# An antibody Fv against the archaeal protein Arcpr_0226

A glutamate on one of the target's strands was the most distinctive residue of the site. In the starting complex, both antibody chains converged on it, offering a phenylalanine, a histidine and an arginine. The target was the UPF0248 protein Arcpr_0226 from Archaeoglobi, or possibly one domain of it.

Target sequence: MKIKEILDKFKWHPNYDISKVTVVYIDRPKGFSEIRGDEIEKAGYKFLYLKSGLMIPVHRVVEIRYDKEVVWRKGDVEKQV

Starting Fv: VH: QVQLVQSGAEVKKPGESVKVSCKASGYPLEVGFIHWVRQAPGQGLEWMGWILLFLGKIQYNEKFKGRVTITADKSTSTAYMELSSLRSEDTAVYYCARSLDLKDYWGQGTTVTVSS VL: DIQMTQSPSSLSASVGDRVTITCKASQNIRTYLAWYQQKPGKAPKLLISSDNILQSGVPSRFSGSGSGTDFTLTISSLQPEDFATYFCQQSADISRTFGQGTKVEIK

All structures and changes in binding described here were computed, and none was checked by measurement. Antibody residues carry the label HC (heavy chain) or LC (light chain) and are numbered sequentially along each chain, rather than by an antibody scheme. Unlabelled residues belong to the target.

That glutamate, Glu69, lay in a stretch running from Glu63 to Arg73, much of which faced the LC. The first two HC loops reached toward Lys9, Phe10, His13 and Tyr16. Each candidate was built on, and compared with, the working design, meaning the best one found up to that point.

## The CDR1 loops at Tyr16 and Arg65

According to the prediction, HC p.Gly32Val made the antibody worse at holding the target, and it was not kept. The glycine backbone in CDR1 had hydrogen-bonded to Tyr16, whereas valine made no lasting contact. HC Asp101 also lost its salt bridge to Lys20 and lay near the like charge of Glu69. A branched side chain probably disturbed a backbone arrangement that glycine adopted easily.

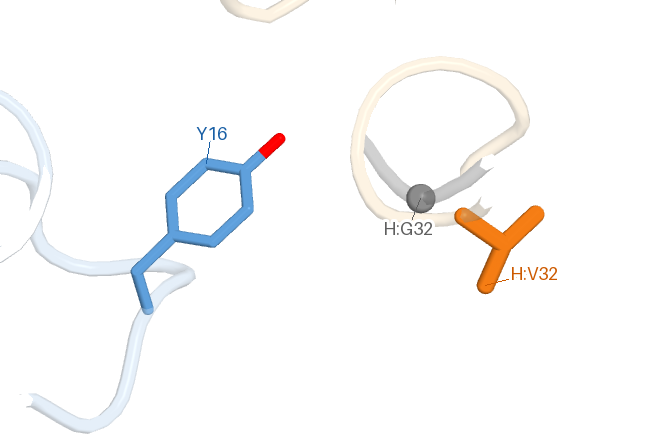
HC p.Gly32Val beside Tyr16, with the old side chain in gray, the new one in orange and target residues in blue. Each close-up shows one of several predicted models, with close polar atoms joined by dashes; the text follows the consensus of the predictions, so the two can differ.

Under LC p.Tyr32Asp + p.Ser91Ala, predicted interaction with the target was strongly disfavoured. The tyrosine in CDR1 had rested against Arg65, and the backbone of the CDR3 serine had hydrogen-bonded to the same residue. The candidate could not be placed reliably, so its contacts were unknown. Aspartate offered a complementary charge but lacked the flat face that an aromatic ring presents to arginine, which may have mattered.

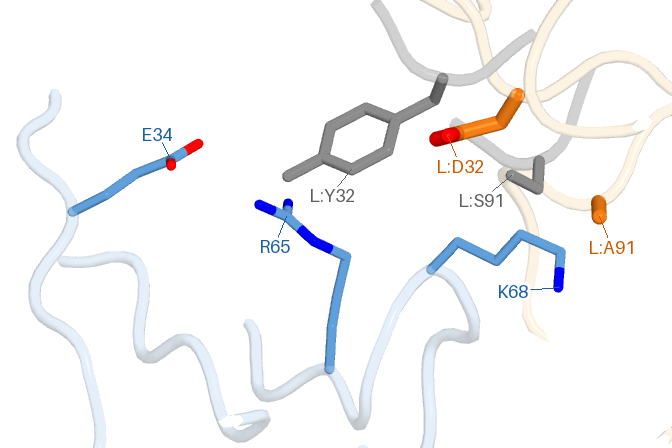
LC p.Tyr32Asp + p.Ser91Ala with Glu34, Arg65 and Lys68.

HC p.Gly32Pro + p.Leu55His looked, in the model, like a far worse binder than the working design. No dependable complex emerged. Proline restricts the backbone and lacks an amide hydrogen, a plausible problem where glycine had bonded to Tyr16. Histidine put a polar ring where the CDR2 leucine had lain against Lys9 and Phe10. Either change could have been responsible.

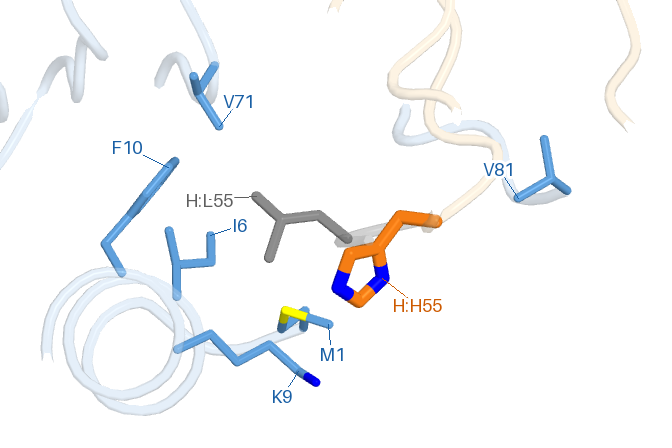
HC p.Leu55His, laid onto the earlier design's pose, with Met1, Ile6, Lys9, Phe10 and Val71.

HC p.Ile58Asn + LC p.Tyr32Gln was evaluated for its effect on binding, and the computed call was strongly unfavourable. The CDR2 isoleucine had touched Val81, and the tyrosine had covered Arg65. Both gave way to polar amides, presumably with less surface for packing, although the pose was too uncertain to show this. The starting Fv remained the working design.

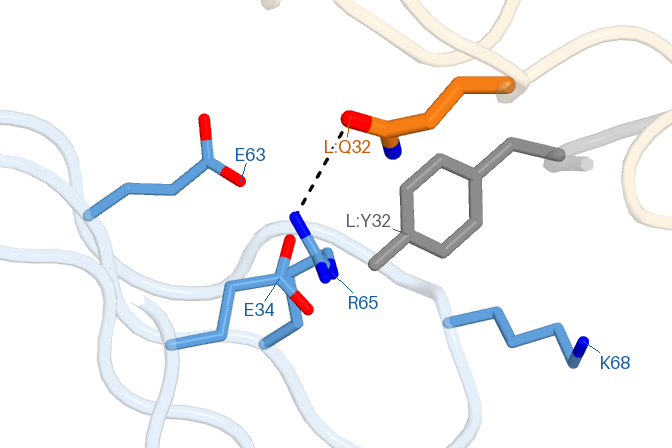
LC p.Tyr32Gln with Glu34, Glu63, Arg65 and Lys68.

## Glu69 and the hydrophobic patch near Val71

The antibody bearing HC p.Phe33Asn + LC p.Arg96Pro was predicted to stick about as well as the working design, and was not adopted. The CDR1 phenylalanine had packed against Tyr66, Glu69 and Val71. Asparagine touched only Glu69, but hydrogen-bonded to it, while proline in CDR3 gave up the arginine's salt bridge to that residue. HC Leu55 left Lys9 for Ile6 and Val71, and the HC Phe54 backbone bonded to Lys9. These gains may have offset the losses.

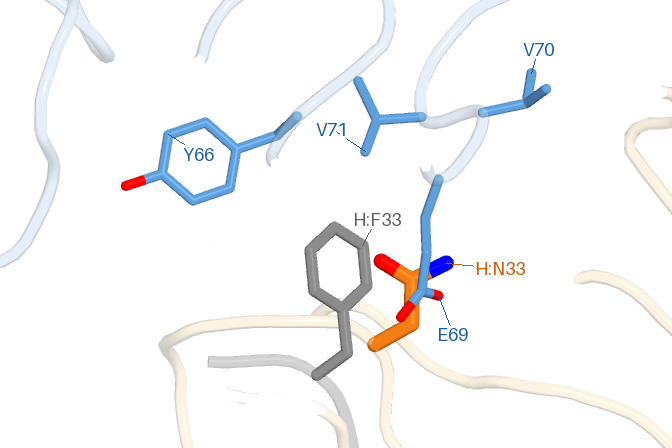
HC p.Phe33Asn with Tyr66, Glu69, Val70 and Val71.

The prediction for HC p.Gly32Leu + p.Leu55His was a much weaker hold on the target. Again no trustworthy pose was found, and the candidate was dropped. Every replacement for the glycine at Tyr16 had fared poorly, consistent with a need for a small, flexible residue. Histidine appeared only alongside such replacements, so its own effect near Phe10 remained unknown.

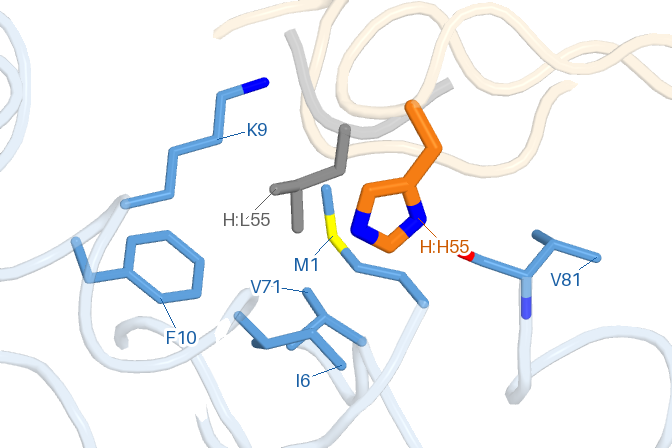
HC p.Leu55His with Met1, Ile6, Lys9, Phe10 and Val71.

## The Tyr16 surface and the flanks of the site

With HC p.Leu100Phe + LC p.Ile94Leu, interaction was predicted to be favoured, and this candidate became the working design. The leucine in HC CDR3 had made no stable contact, but phenylalanine reached Tyr16 and Tyr66, where a ring suited the aromatic surroundings. In LC CDR3, leucine kept the isoleucine's contacts with Val70 and Asp76 and released Arg73. HC Leu55 gained Ile6 and Val71, while hydrogen bonds from HC Glu30 to Tyr16 and from HC His35 to Glu69 disappeared. The aromatic packing was an attractive explanation, though neither substitution was tested alone.

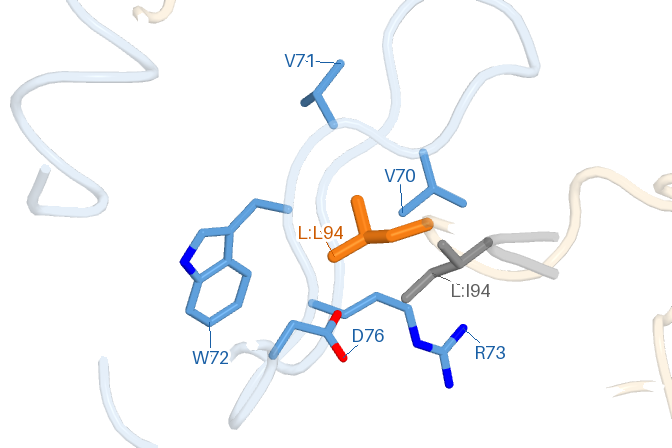
LC p.Ile94Leu with Val70, Val71, Trp72, Arg73 and Asp76.

LC p.Arg30Tyr looked like a worse binder in the calculation and was set aside. The CDR1 arginine had formed salt bridges with Glu34 and Glu63, despite lying near the positive charges of Arg65 and Arg73. Tyrosine found no consistent partner. New hydrogen bonds from HC Ser99 to Glu69 and from LC Arg96 to the Val70 backbone did not compensate. Attraction to the acidic residues apparently outweighed the nearby repulsion.

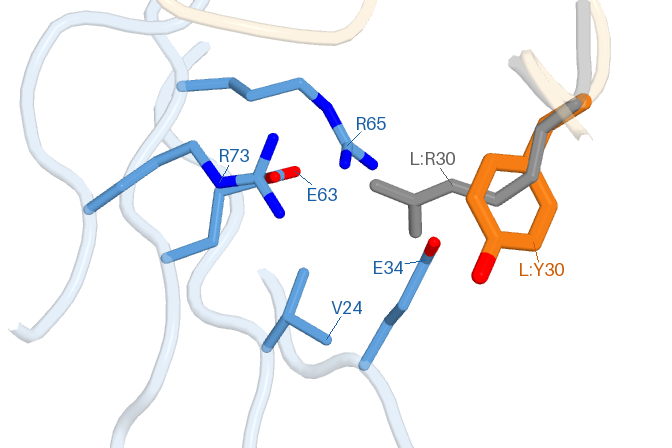
LC p.Arg30Tyr with Glu34, Glu63, Arg65 and Arg73.

When HC p.Phe54Val was assessed, the computed verdict was favourable, and it joined the working design. The CDR2 phenylalanine had spread across Lys9, Phe10, His13 and Tyr16, with a backbone hydrogen bond to Lys9. Valine kept only His13 and Tyr16. However, the HC Glu30 backbone regained Tyr16, HC Leu55 reached Met1, and HC Ser99 bonded to Glu69. The smaller side chain may have let its neighbours settle more closely, even as it touched less of the target itself.

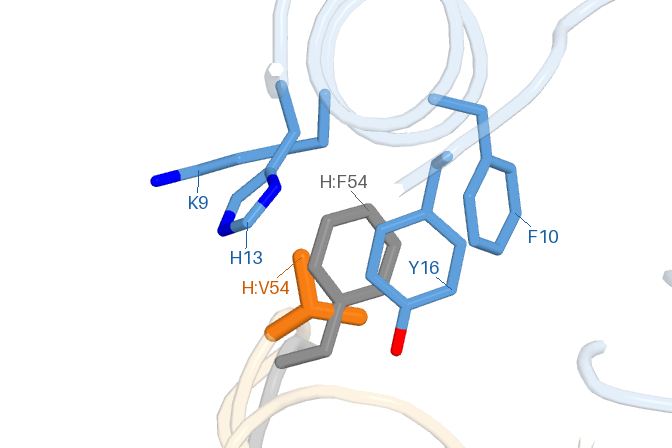
HC p.Phe54Val with Lys9, Phe10, His13 and Tyr16.

The antibody carrying HC p.Glu30Asp + p.Asp104Ala was expected to stick better than the working design, and both substitutions were carried forward. Aspartate in CDR1 retained the glutamate's packing on His13 and its backbone bond to Tyr16, and added a hydrogen bond to His13. Its shorter reach seemingly suited the imidazole. HC position 104, in CDR3, made no regular contact before or after, so any contribution was probably indirect. Across the interface, LC Asp51 formed a salt bridge with Lys68, and LC Ser91 bonded to that residue's backbone. Backbone bonds from LC Ser91 and LC Ala92 to Arg65, and from HC Asp101 to Asp67, were lost.

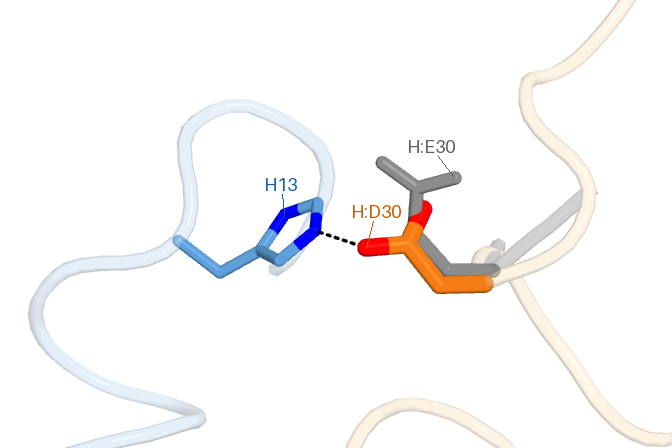
HC p.Glu30Asp beside His13.

## The segment from Arg65 to Arg73

By the prediction, HC p.His35Arg + p.Ser99Ile left the antibody worse at holding the target, so it was discarded. Arginine in CDR1 turned the histidine's marginal contact with Glu69 into a salt bridge. Isoleucine in CDR3, however, replaced the serine's hydrogen bond with nonpolar packing against that charged residue. The LC regained backbone bonds to Arg65 but lost the links from LC Tyr32 to Arg65, LC Ser91 to Lys68 and LC Asp93 to Arg73. Extra bulk around Glu69 may have displaced the neighbouring loops.

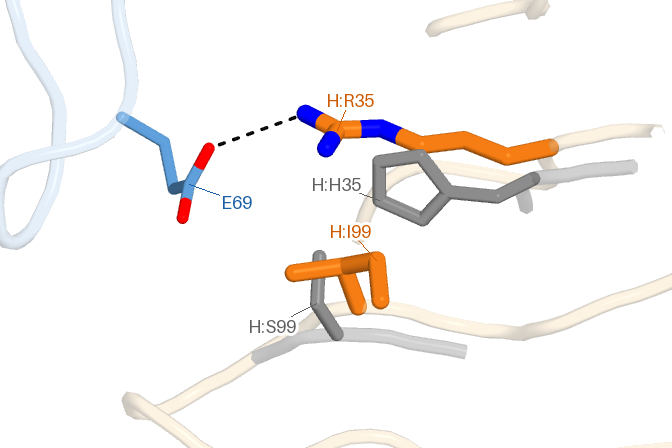
HC p.His35Arg + p.Ser99Ile around Glu69.

Under LC p.Tyr32Trp + p.Arg96His, modelled interaction was heavily disfavoured. Tryptophan preserved packing on Arg65 and Lys68 and added Val70, but lacked the tyrosine's hydrogen bond to Arg65. Histidine only grazed Glu69, where arginine had made a salt bridge, and LC Leu94 lost Val71. That bridge had been removed earlier without a net penalty, albeit with asparagine bonding to Glu69, so its loss was not a sufficient explanation. Tyrosine's combination of ring and hydroxyl may have been hard to replace.

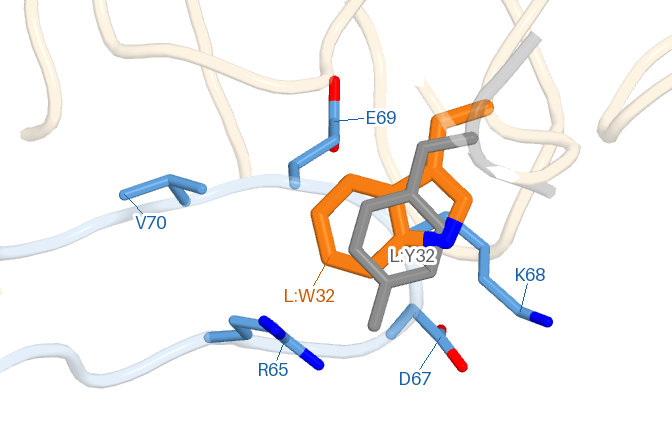
LC p.Tyr32Trp with Arg65, Asp67, Lys68, Glu69 and Val70.

HC p.Leu102Ile + LC p.Ser91Gly looked like neither a better nor a worse binder in the model, and the working design stood. Isoleucine in HC CDR3 kept Asp67 but lost Lys68, and glycine gave up the serine's bond to the Lys68 backbone. LC Asp51 gained packing on Lys68, while LC Asp93 exchanged its salt bridge with Arg73 for simple contact. The serine's hydrogen bond therefore seemed dispensable in this setting.

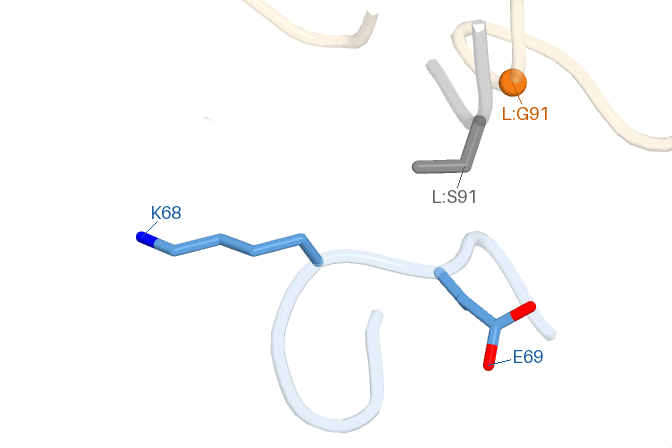
LC p.Ser91Gly with Lys68 and Glu69.

For HC p.Phe33Gly + LC p.Ser50Asn, the computed call on binding was markedly unfavourable, and neither was kept. Glycine abandoned the ring's packing on Glu69 and Val71 and, unlike the earlier asparagine, supplied no hydrogen bond instead. HC Trp50 gained contact with Val71. Asparagine in LC CDR2 still touched Lys68, but the salt bridges from LC Asp51 to Lys68 and LC Asp93 to Arg73 vanished, as did the LC Ser91 bond. A cavity beside Glu69 and crowding at Lys68 were both plausible causes.

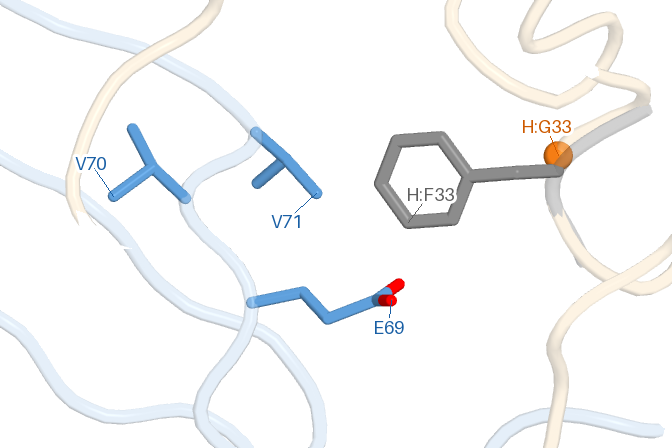
HC p.Phe33Gly with Glu69, Val70 and Val71.

## The His13 and Val81 margins and the CDR3 contacts

The antibody bearing HC p.Asp30Phe + p.Ser99Ala was predicted to stick far less well than the working design and was not retained. Phenylalanine lost the aspartate's contacts with His13 and Tyr16, and alanine could not hydrogen-bond to Glu69. HC Val31 picked up Tyr16, but HC Leu102 and LC Ser91 lost their hold on Lys68. Both substitutions removed a polar partner, and their shares of the decline could not be separated.

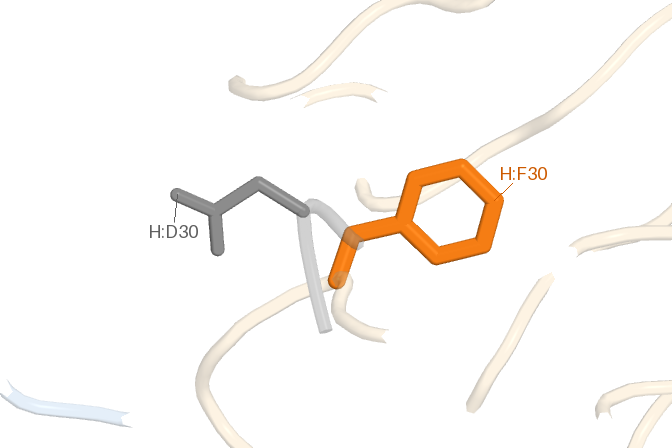
HC p.Asp30Phe, with the old binder laid onto the new pose and no target residue close enough to be drawn.

According to the calculation, HC p.Ile58Met + LC p.Ser50Leu made the antibody much worse at holding the target, and it too was dropped. Methionine packed against Gln80 and Val81, where isoleucine had merely brushed Gln80. Leucine touched Lys68 as serine had, but HC Leu102 lost that residue, and the salt bridges from LC Asp51 to Lys68 and LC Arg30 to Glu63 broke. Both larger residues tried at LC position 50 thus coincided with loss of the Lys68 bridge, suggesting limited room.

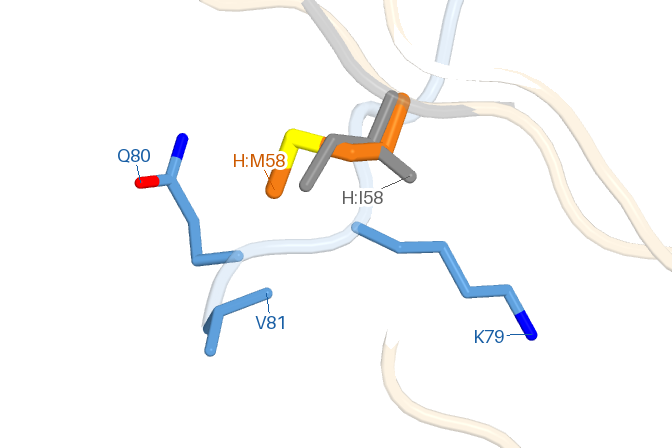
HC p.Ile58Met with Lys79, Gln80 and Val81.

With HC p.Phe33Tyr + LC p.Leu94Phe, predicted interaction was sharply disfavoured. Tyrosine kept Glu69 and bonded to the Val70 backbone, but no longer packed on Val71. Phenylalanine added Trp72 and Arg73 to the leucine's contacts with Val70, Val71 and Asp76, while LC Asp51 lost its bridge to Lys68. The larger side chains may have shifted the fit, but the contacts did not clearly explain so large a decline.

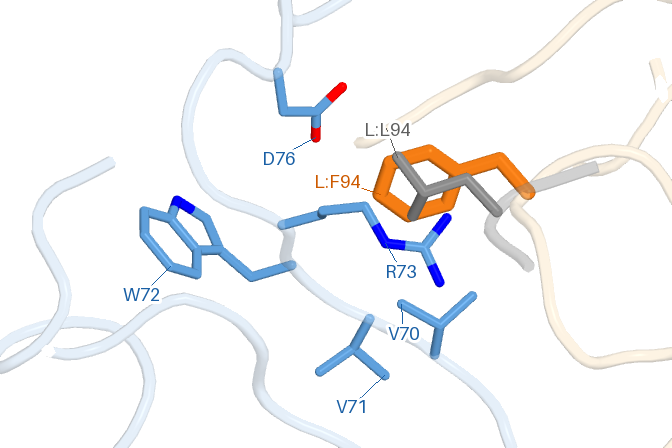
LC p.Leu94Phe with Val70, Val71, Trp72, Arg73 and Asp76.

## What the target asked of a binder

The best design overall combined HC p.Glu30Asp + p.Phe54Val + p.Leu100Phe + p.Asp104Ala with LC p.Ile94Leu. It was predicted to bind far better than the starting Fv, and its interface was modelled with confidence.

Final Fv: VH: QVQLVQSGAEVKKPGESVKVSCKASGYPLDVGFIHWVRQAPGQGLEWMGWILLVLGKIQYNEKFKGRVTITADKSTSTAYMELSSLRSEDTAVYYCARSFDLKAYWGQGTTVTVSS VL: DIQMTQSPSSLSASVGDRVTITCKASQNIRTYLAWYQQKPGKAPKLLISSDNILQSGVPSRFSGSGSGTDFTLTISSLQPEDFATYFCQQSADLSRTFGQGTKVEIK

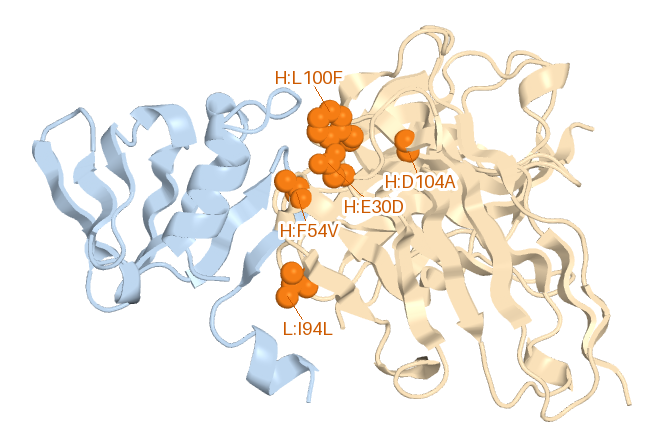
The whole final complex, with the target in pale blue, the binder in pale orange and side chains that differ from the start as orange spheres.

On the His13 and Tyr16 side, the predictions favoured a short acid at HC 30, glycine at HC 32, a compact hydrophobic residue at HC 54 and an aromatic ring at HC 100, against Tyr16 and Tyr66. HC Leu55 covered the patch formed by Met1, Ile6, Lys9, Phe10 and Val71. Only the preferences at HC 32 and HC 54 rested on single substitutions.

Around Glu69, the favoured arrangement was a small hydrogen-bonding residue at HC 99, phenylalanine at HC 33 and arginine at LC 96, although the last two could be exchanged together for asparagine and proline. In the LC, the predictions also favoured a positive charge at position 30 near Glu63, tyrosine at 32 against Arg65, a small residue at 50 beside the bridge from LC Asp51 to Lys68, and leucine at 94 over Val70 and Val71.

The changes to avoid, on these predictions, were adding a side chain at HC 32, removing the charge at LC 30 and, less certainly, replacing LC Tyr32 or adding bulk around Lys68 and Glu69. Additional contacts were a poor guide when they came at the expense of established polar pairings.